Mutations at the interface of a minibinder and a bacterial protein

The target was a putative glutathione S-transferase-related transmembrane protein from bacteria.

Target sequence: MNAAPDLNELAKRQLEVTRLINAPRALVFQAFTDAKMISNWWGPNGFRTTTYSKDVRPGGAWRFTMHGPDGTDFPNHILYTKVVPDERLEWDHGSKEGEVMFKAVVTFKDEGGKTRVTLQHTLPTVEAREQAAKYAIEGGTQTLARLEAHLASQGGRAEAGKGQRAP

Starting minibinder: MTPYEKVRKLQSEALKIKKKFENGEATLEELRTVYEALAVNYIVGDDEFDEEEYEELEEEVKEKAEKMTPEEIIDEIDYIAFIVFNLF

In silico complex, binder last:
Amino acid sequence: MNAAPDLNELAKRQLEVTRLINAPRALVFQAFTDAKMISNWWGPNGFRTTTYSKDVRPGGAWRFTMHGPDGTDFPNHILYTKVVPDERLEWDHGSKEGEVMFKAVVTFKDEGGKTRVTLQHTLPTVEAREQAAKYAIEGGTQTLARLEAHLASQGGRAEAGKGQRAP
Amino acid sequence: MTPYEKVRKLQSEALKIKKKFENGEATLEELRTVYEALAVNYIVGDDEFDEEEYEELEEEVKEKAEKMTPEEIIDEIDYIAFIVFNLF
């Protein structure tokens, strides 16, 4: 068996964005796991998502294309490696099945009835991480802002007397 | 224009030329040109490059691109697109 990675060296390959989302943890987790919901908010500003299939379990996949604002398409493949309901998702992410460009961990922490979402990505090398850091934090910040905007629009529809936002 | 916005714009142009190249509607030289602009700006980001450093980088990227196959250029364009648009 391989030894666990050195935590100091691993940290040098990691990028992270975080946002406190004004929604309960179960709803935010559903926004990541429900194919229709995630397709409405995923990606940086101007992007749209088409989901072909989504199976949120270890070994299941999310197969999708991100459509850029100028018509450029970006195929994506996410392989889920860990699913802890309402708490944690882990996945391998690339442009197609069998390709891992980076690994992701998403955590959902309750903070006073709101949810702290943290997206952490591990790049294959320190150099890849340093280069990606120049760009990806802004993109990730936009993505989490879109998550919050999406959930806020759902809240407006739910205010008319419904007790819960998610089934 | 932020470095993110600049590279995002260059990446979109590079992907358009890549698609044309794959359809036989653009030349290898056109593909190299968009890759070179993309790669230089991707490397620079928000770093402080003086004029000499920038010119040296441009020449290094040009020399590298001249030795790359079309497939290698396409792979790099796709990689940068993935980092800029799909990481997070």
């Amino acid at each position: 068996m391989n030894a666990a990675p050195d935590l100091n060296e691993l940290a040098k390959r990691q990028l992270e964005v975080t946002r406190l989302i004004n929604a309960p943890r179960a709803l935010v987790f559903q926004a990541f796991t429900d194919a229709k919901m995630i397709s409405n908010w995923w990606g940086p500003n101007g992007f749209r998502t088409t989901t072909y299939s989504k199976d949120v379990r270890p070994g299941g996949a999310w197969r999708f294309t991100m459509h850029g604002p100028d018509g450029t398409d970006f195929p994506n493949h996410i392989l889920y490696t860990k699913v802890v309901p309402d708490e944690r998702l882990e996945w391998d992410h690339g442009s197609k099945e069998g390709e891992v460009m980076f690994k992701a961990v998403v955590t959902f922490k309750d903070e006073g009835g709101k949810t702290r979402v943290t997206l952490q990505h591990t790049l294959p090398t320190v150099e890849a991480r340093e280069q990606a850091a120049k760009y990806a934090i802004e993109g990730g910040t936009q993505t989490l802002a879109r998550l919050e905007a999406h959930l806020a629009s759902q809240g407006g529809r739910a205010e008319a007397g419904k007790g819960q936002r998610a089934p | 224009m932020t470095p993110y916005e600049k590279v995002r714009k260059l990446q979109s142009e590079a992907l358009k030329i890549k698609k044309k190249f794959e359809n036989g509607e653009a030349t290898l030289e056109e593909l190299r040109t968009v890759y070179e602009a993309l790669a230089v700006n991707y490397i620079v980001g928000d770093d402080e490059f003086d004029e000499e450093e920038y010119e040296e980088l441009e020449e290094e990227v040009k020399e590298k691109a001249e030795k790359m196959t079309p497939e290698e250029i396409i792979d790099e364009i796709d990689y940068i697109a993935f980092i800029v648009f799909n990481l997070f």

All structures and binding effects were predicted by computation, not measured.

Variant 1. The starting binder, the first reference, received Tyr4→Ser + Gly45→Phe + Asp47→Glu. Tyr4, in helix 1, lay against target Tyr135, Glu138 and Gly139, while loop residues Gly45 and Asp47 bonded to target Tyr135 and Lys134. The combination was expected to hurt. Glu47 kept the salt bridge and Phe45 met both loop partners, but Ser4 offered only a hydrogen bond to target Glu138, probably a poor substitute for a ring.

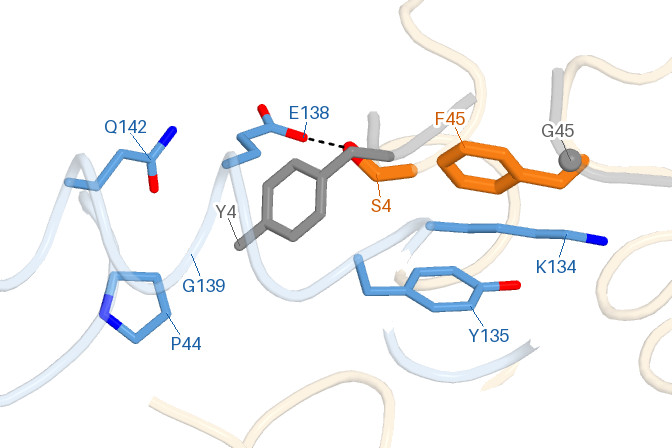
Tyr4→Ser and Gly45→Phe near target Lys134, Tyr135 and Glu138, with old side chains gray, new ones orange and target residues blue. The close-ups each come from a single predicted structure, whose polar contacts are dashed; only those that persist from model to model count as bonds in the text.

Variant 2. Tyr79→Leu + Phe85→Tyr + Asn86→Lys altered helix 4. Tyr79 grazed target Ala128, Phe85 met target Phe47 and Phe74, and Asn86 hydrogen-bonded to target Asn76. These mutations were expected to hurt. Lys86 bonded instead to the backbone of target Pro75, and binder Phe82 lost target Asn76 and His93, suggesting that the longer lysine disturbed nearby packing.

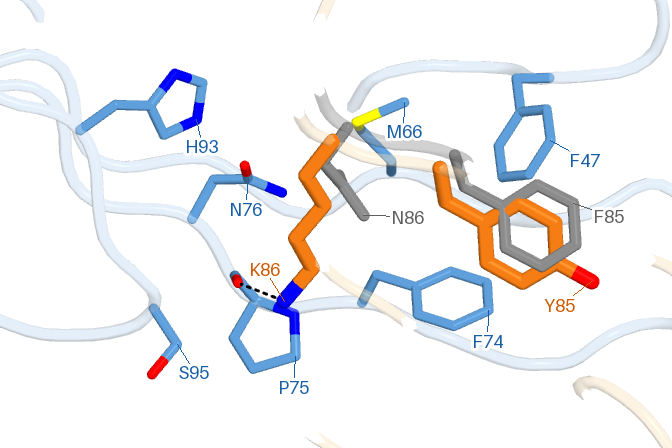
Asn86→Lys and Phe85→Tyr beside target Phe47, Phe74 and Asn76.

Variant 3. Glu5→Met + Tyr79→Phe + Phe85→Tyr removed a negative charge near target Glu138 and modified the same two rings. The expected effect was to hurt binding. Met5 found no steady partner, Tyr85 kept the old aromatic contacts, and binder Arg8 lost its hydrogen bond to the backbone of target Asn45. Any relief of charge repulsion was apparently outweighed.

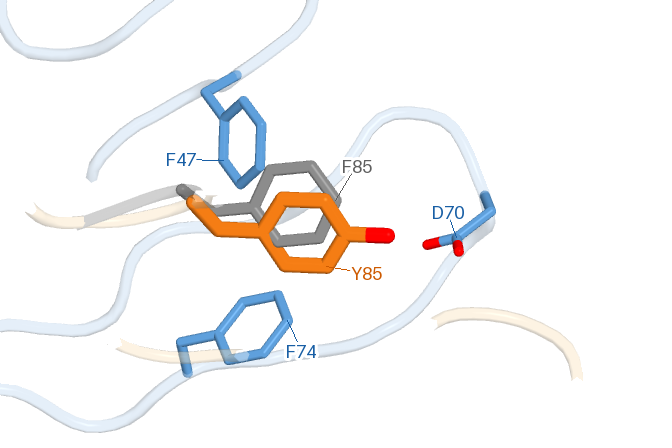
Phe85→Tyr with target Phe47, Asp70 and Phe74.

Variant 4. Tyr4→His + Ile43→Val + Gly45→Lys replaced the ring beside target Tyr135 and two residues whose backbones bonded to target Gln131, Lys134 and Tyr135. Together they were expected to hurt. His4 still touched target Tyr135, but the backbone bonds from positions 43 and 45 disappeared, as did the salt bridge from binder Asp47. The loop probably sat less well against the target helix.

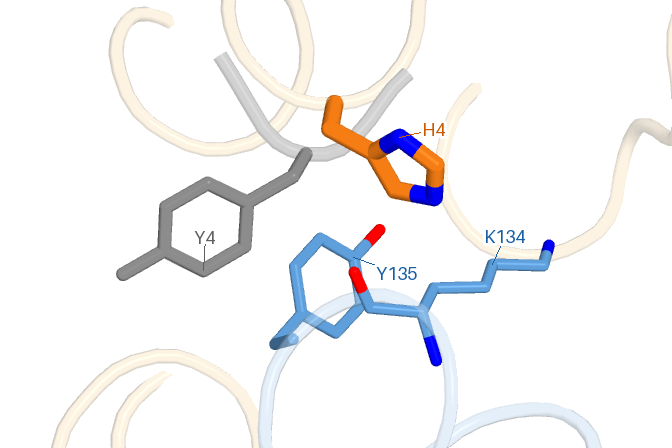
Tyr4→His near target Lys134 and Tyr135, with the old binder laid onto the new pose.

Variant 5. In Ser12→Pro + Tyr42→Asn + Phe88→Thr, the serine had bonded to target Asp70 and the tyrosine had rested on target Gln131 and Tyr135. The terminal Phe88 had filled a pocket including target Leu15, Val17, Leu119 and His121. This set was expected to hurt. Thr88 shifted to target Trp42 and Thr143, and Asn42 lost target Gln131. Proline, lacking a backbone NH, may also have strained helix 1.

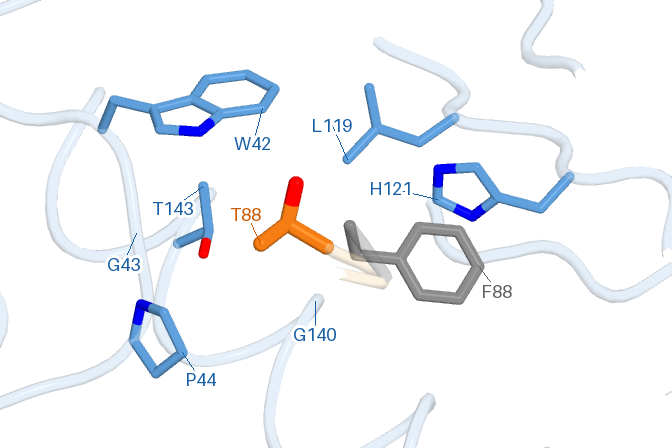
Phe88→Thr among target Trp42, Leu119, His121 and Thr143.

Variant 6. Thr2→Ser + Leu15→Asn + Phe88→Gln changed the same pocket residue, a threonine skimming target Glu138, and a leucine against target Thr72 and Phe74. The variant was expected to help and became the reference. Ser2 had no steady contact, Asn15 kept the leucine's partners, and Gln88 lay against target Gly139 and Thr143. The contacts did not explain the gain, though they suggested that the terminal ring was dispensable.

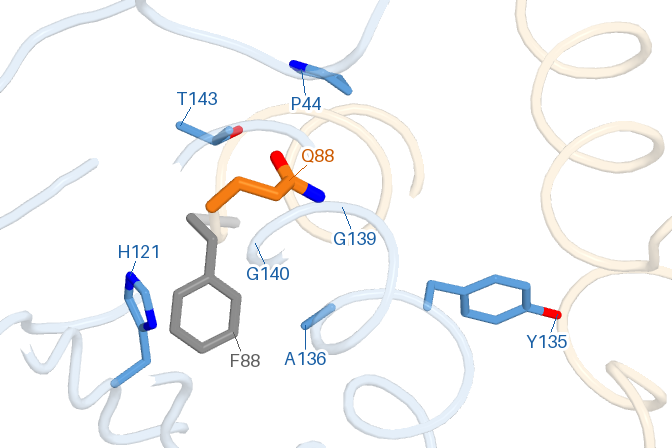
Phe88→Gln near target His121, Gly139 and Thr143.

Variant 7. Ile83→Tyr + Phe85→Lys + Leu87→Asn replaced three hydrophobic residues. Ile83 had touched target Ala132, Phe85 target Phe47 and Phe74, and Leu87 a hollow formed by target Phe102, His121, Leu123 and Ala136. The change was expected to hurt greatly. No reliable binding arrangement emerged, so new contacts could not be assigned. Burying polar groups against these largely nonpolar surfaces was plausibly costly.

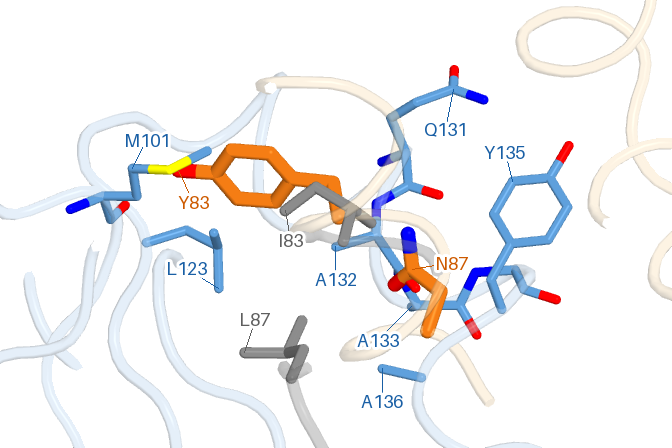
Leu87→Asn and Ile83→Tyr near target Leu123, Ala132 and Ala136, with the variant laid onto the earlier pose.

Variant 8. Tyr42→Leu + Ile83→Tyr + Gln88→Met involved residues that touched target Gln131, Ala132 and Thr143, respectively. It was expected to hurt severely. Leu42 lost target Gln131, Tyr83 left target Ala132 for a patch including Met101 and Phe102, and Met88 made a backbone bond to target His121. The new contacts perhaps could not offset a missing ring at 42 and excess bulk at 83.

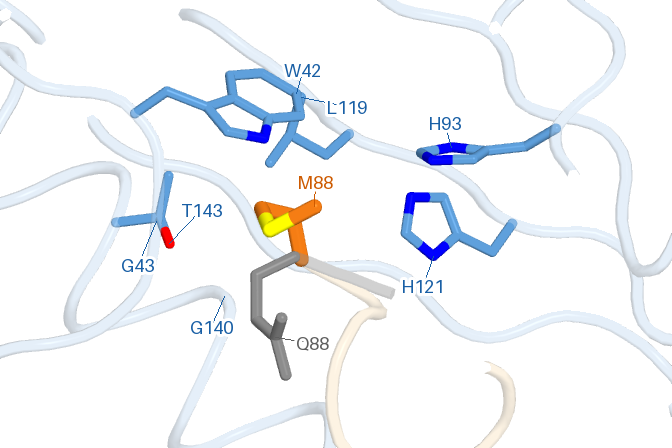
Gln88→Met with target Trp42, His121 and Thr143.

Variant 9. Tyr4→Asn + Lys16→His + Gln88→Tyr exchanged the ring on target Tyr135, a lysine without steady contacts, and the glutamine on target Gly139 and Thr143. The expectation was that this would hurt. Tyr88 refilled the pocket once occupied by Phe88, but Asn4 lost target Gly139, and binder Arg8 left target Asn45 and Phe47 for Glu138. The losses along helix 1 may have dominated.

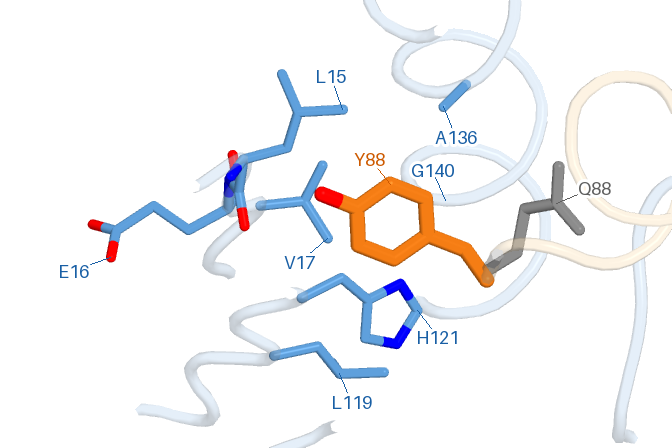
Gln88→Tyr among target Leu15, Val17, Leu119 and His121.

Variant 10. Tyr4→Val + Asn41→Leu + Phe85→Tyr changed two neighbors of target Tyr135 and the ring against target Phe47 and Phe74. The mutations were expected to hurt. Tyr85 kept its partners, but Val4 fell short of target Gly139, Leu41 lost the backbone bond to target Tyr135, and binder Arg8 released target Asn45. A looser fit around the target helix was a likely cause.

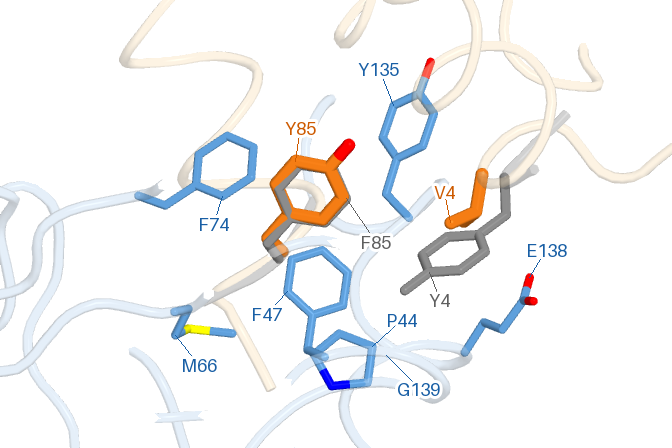
Tyr4→Val and Phe85→Tyr with target Phe47, Phe74, Tyr135 and Glu138.

Variant 11. Asp47→Tyr + Phe82→Asn + Gln88→Val replaced the salt-bridge partner of target Lys134, a ring spanning target Asn76, His93, Gly94, Ser95 and Met101, and the terminal glutamine. This was expected to hurt. Val88 gained a backbone bond to target His121, but Tyr47 merely touched the lysine and Asn82 reached only target Met101. Losing the charge pair and the broad aromatic contact probably mattered more.

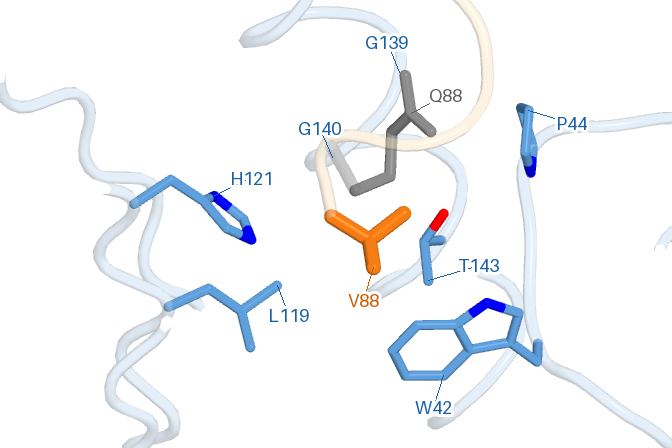
Gln88→Val beside target Trp42, Leu119, His121 and Thr143.

Variant 12. Arg8→Ala + Tyr42→Asp + Leu87→Ala shortened side chains at target Asn45 and Phe47, at target Gln131 and Tyr135, and in the target Phe102 hollow. These were expected to hurt greatly. Asp42 formed hydrogen bonds, yet Ala8 had no steady partner, Ala87 lost target Leu123 and Ala136, and the salt bridge from binder Asp47 broke. Polar bonds apparently could not replace packing lost at several sites.

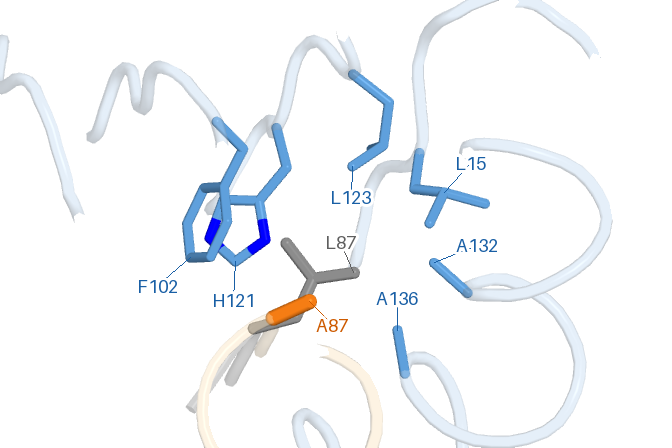
Leu87→Ala with target Phe102, His121, Leu123 and Ala136.

Variant 13. Tyr4→Phe + Val7→Ile + Leu87→Val altered two residues against target Tyr135 and the leucine in the target Phe102 hollow. Expected to help, all three were carried into the new reference. Phe4 reached target Pro44, Ile7 stayed on target Tyr135, now joined by binder Pro3, and Val87 traded target Ala136 for Ala132. Reshaping these groups while keeping them nonpolar probably improved the fit, although no single mutation could be credited.

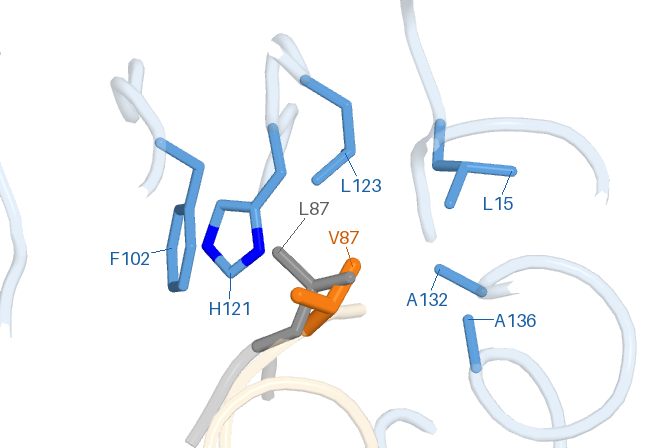
Leu87→Val among target Phe102, His121, Leu123 and Ala132.

Variant 14. Before Gly45→Ala + Tyr79→Arg + Phe82→His, the glycine had brushed target Lys134 and Tyr135, the tyrosine had met target Met101, and the phenylalanine had covered target His93 to Ser95, Met101 and Phe102. The variant was expected to hurt badly. Ala45 and Arg79 retained their neighbors, while His82 bonded to target Pro75 and Asn76 but left His93, Gly94 and Phe102. This patch seemed to prefer a nonpolar ring.

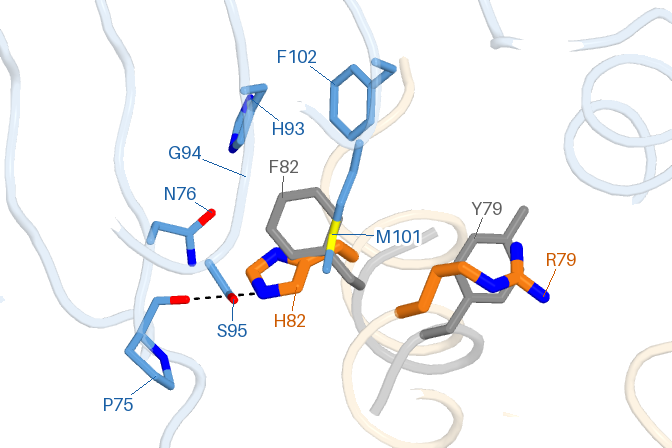
Phe82→His and Tyr79→Arg near target Asn76, His93 and Met101.

Variant 15. Lys19→Arg + Tyr42→Trp + Phe85→Asn changed a lysine with no steady partner, the helix 2 ring on target Gln131 and Tyr135, and the ring on target Phe47 and Phe74. This combination was expected to help, and it became the reference. Trp42 preserved the tyrosine's contacts, Arg19 grazed target Thr72, Asn85 kept only target Phe47, and binder Phe4 gained target Gln142. The broader indole may have covered the target helix better, but its contribution was not isolated.

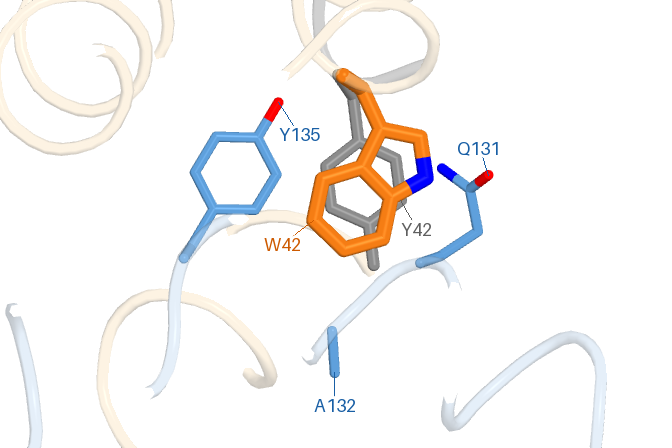
Tyr42→Trp against target Gln131, Ala132 and Tyr135.

Variant 16. Glu5→Arg + Arg8→Glu + Trp42→Leu reversed one charge near target Glu138 and another at target Asn45 and Phe47, and removed the indole from target Gln131 and Tyr135. The mutations were expected to hurt severely. Arg5 formed no salt bridge, Glu8 lost the hydrogen bond, and Leu42 kept its neighbors without the backbone bonds. These losses probably contributed, perhaps with repulsion between Glu8 and target Asp70.

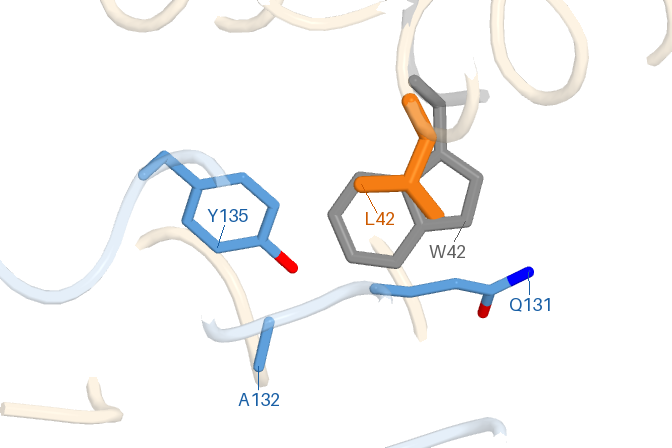
Trp42→Leu against target Gln131, Ala132 and Tyr135.

Variant 17. In Asn15→Tyr + Val87→Tyr + Gln88→Val, the asparagine had touched target Thr72 and the valine had occupied the target Phe102 hollow. Gln88 had by then settled against target Leu119, His121 and Gly140. The set was expected to hurt greatly. Tyr15 added target Phe74, but Tyr87 moved toward target Leu15 and Val17, and Val88 lacked the glutamine's backbone bond to target His121. Tyrosine was probably too large for the hollow.

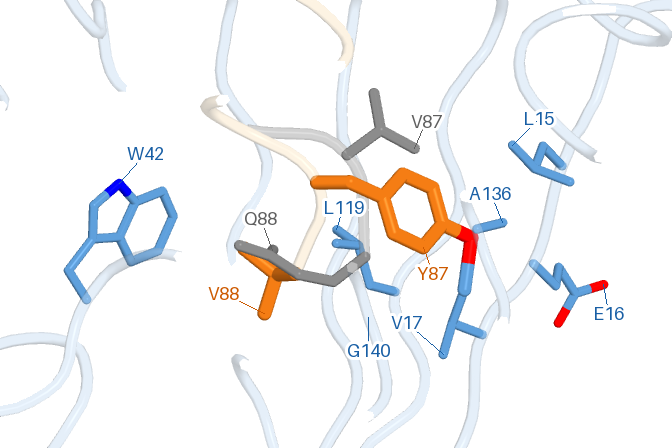
Gln88→Val and Val87→Tyr near target Leu15, Val17 and Leu119, with the old binder laid onto the new pose.

The best design was variant 15, which also carried the mutations of variants 6 and 13. Together they were expected to help greatly relative to the start, and the interface was predicted with confidence.

Final sequence: MSPFEKIRKLQSEANKIKRKFENGEATLEELRTVYEALAVNWIVGDDEFDEEEYEELEEEVKEKAEKMTPEEIIDEIDYIAFIVNNVQ

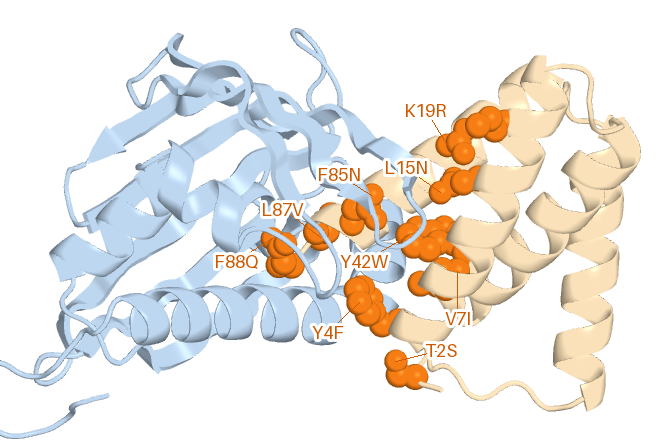
The final complex, with the target pale blue, the binder pale orange and side chains differing from the start as orange spheres.

Because mutations always came in groups, the preferences of single positions remained inferences. The predictions favored large aromatic residues at binder positions 4 and 42, around target Tyr135, with phenylalanine and tryptophan in the best design. These were supported by the binder's aliphatic Ile7, backbone hydrogen bonds from its residues 41 to 43, a salt bridge from Asp47 to target Lys134, and Arg8 reaching target Asn45 and Phe47.

Toward the binder's C-terminus, the predictions favored phenylalanine at 82, isoleucine at 83, an asparagine at 86 bonded to target Asn76, and valine or leucine at 87. Positions 15, 85 and 88 accepted polar amides, so not every hydrophobic contact appeared necessary. The predictions argued against smaller residues at 4 or 42, loss of Arg8, polar residues at 82, tyrosine at 83 or 85, and a tiny, polar or bulky residue at 87. Added hydrogen bonds did not rescue variants that gave up the packing at 4, 42 or 82.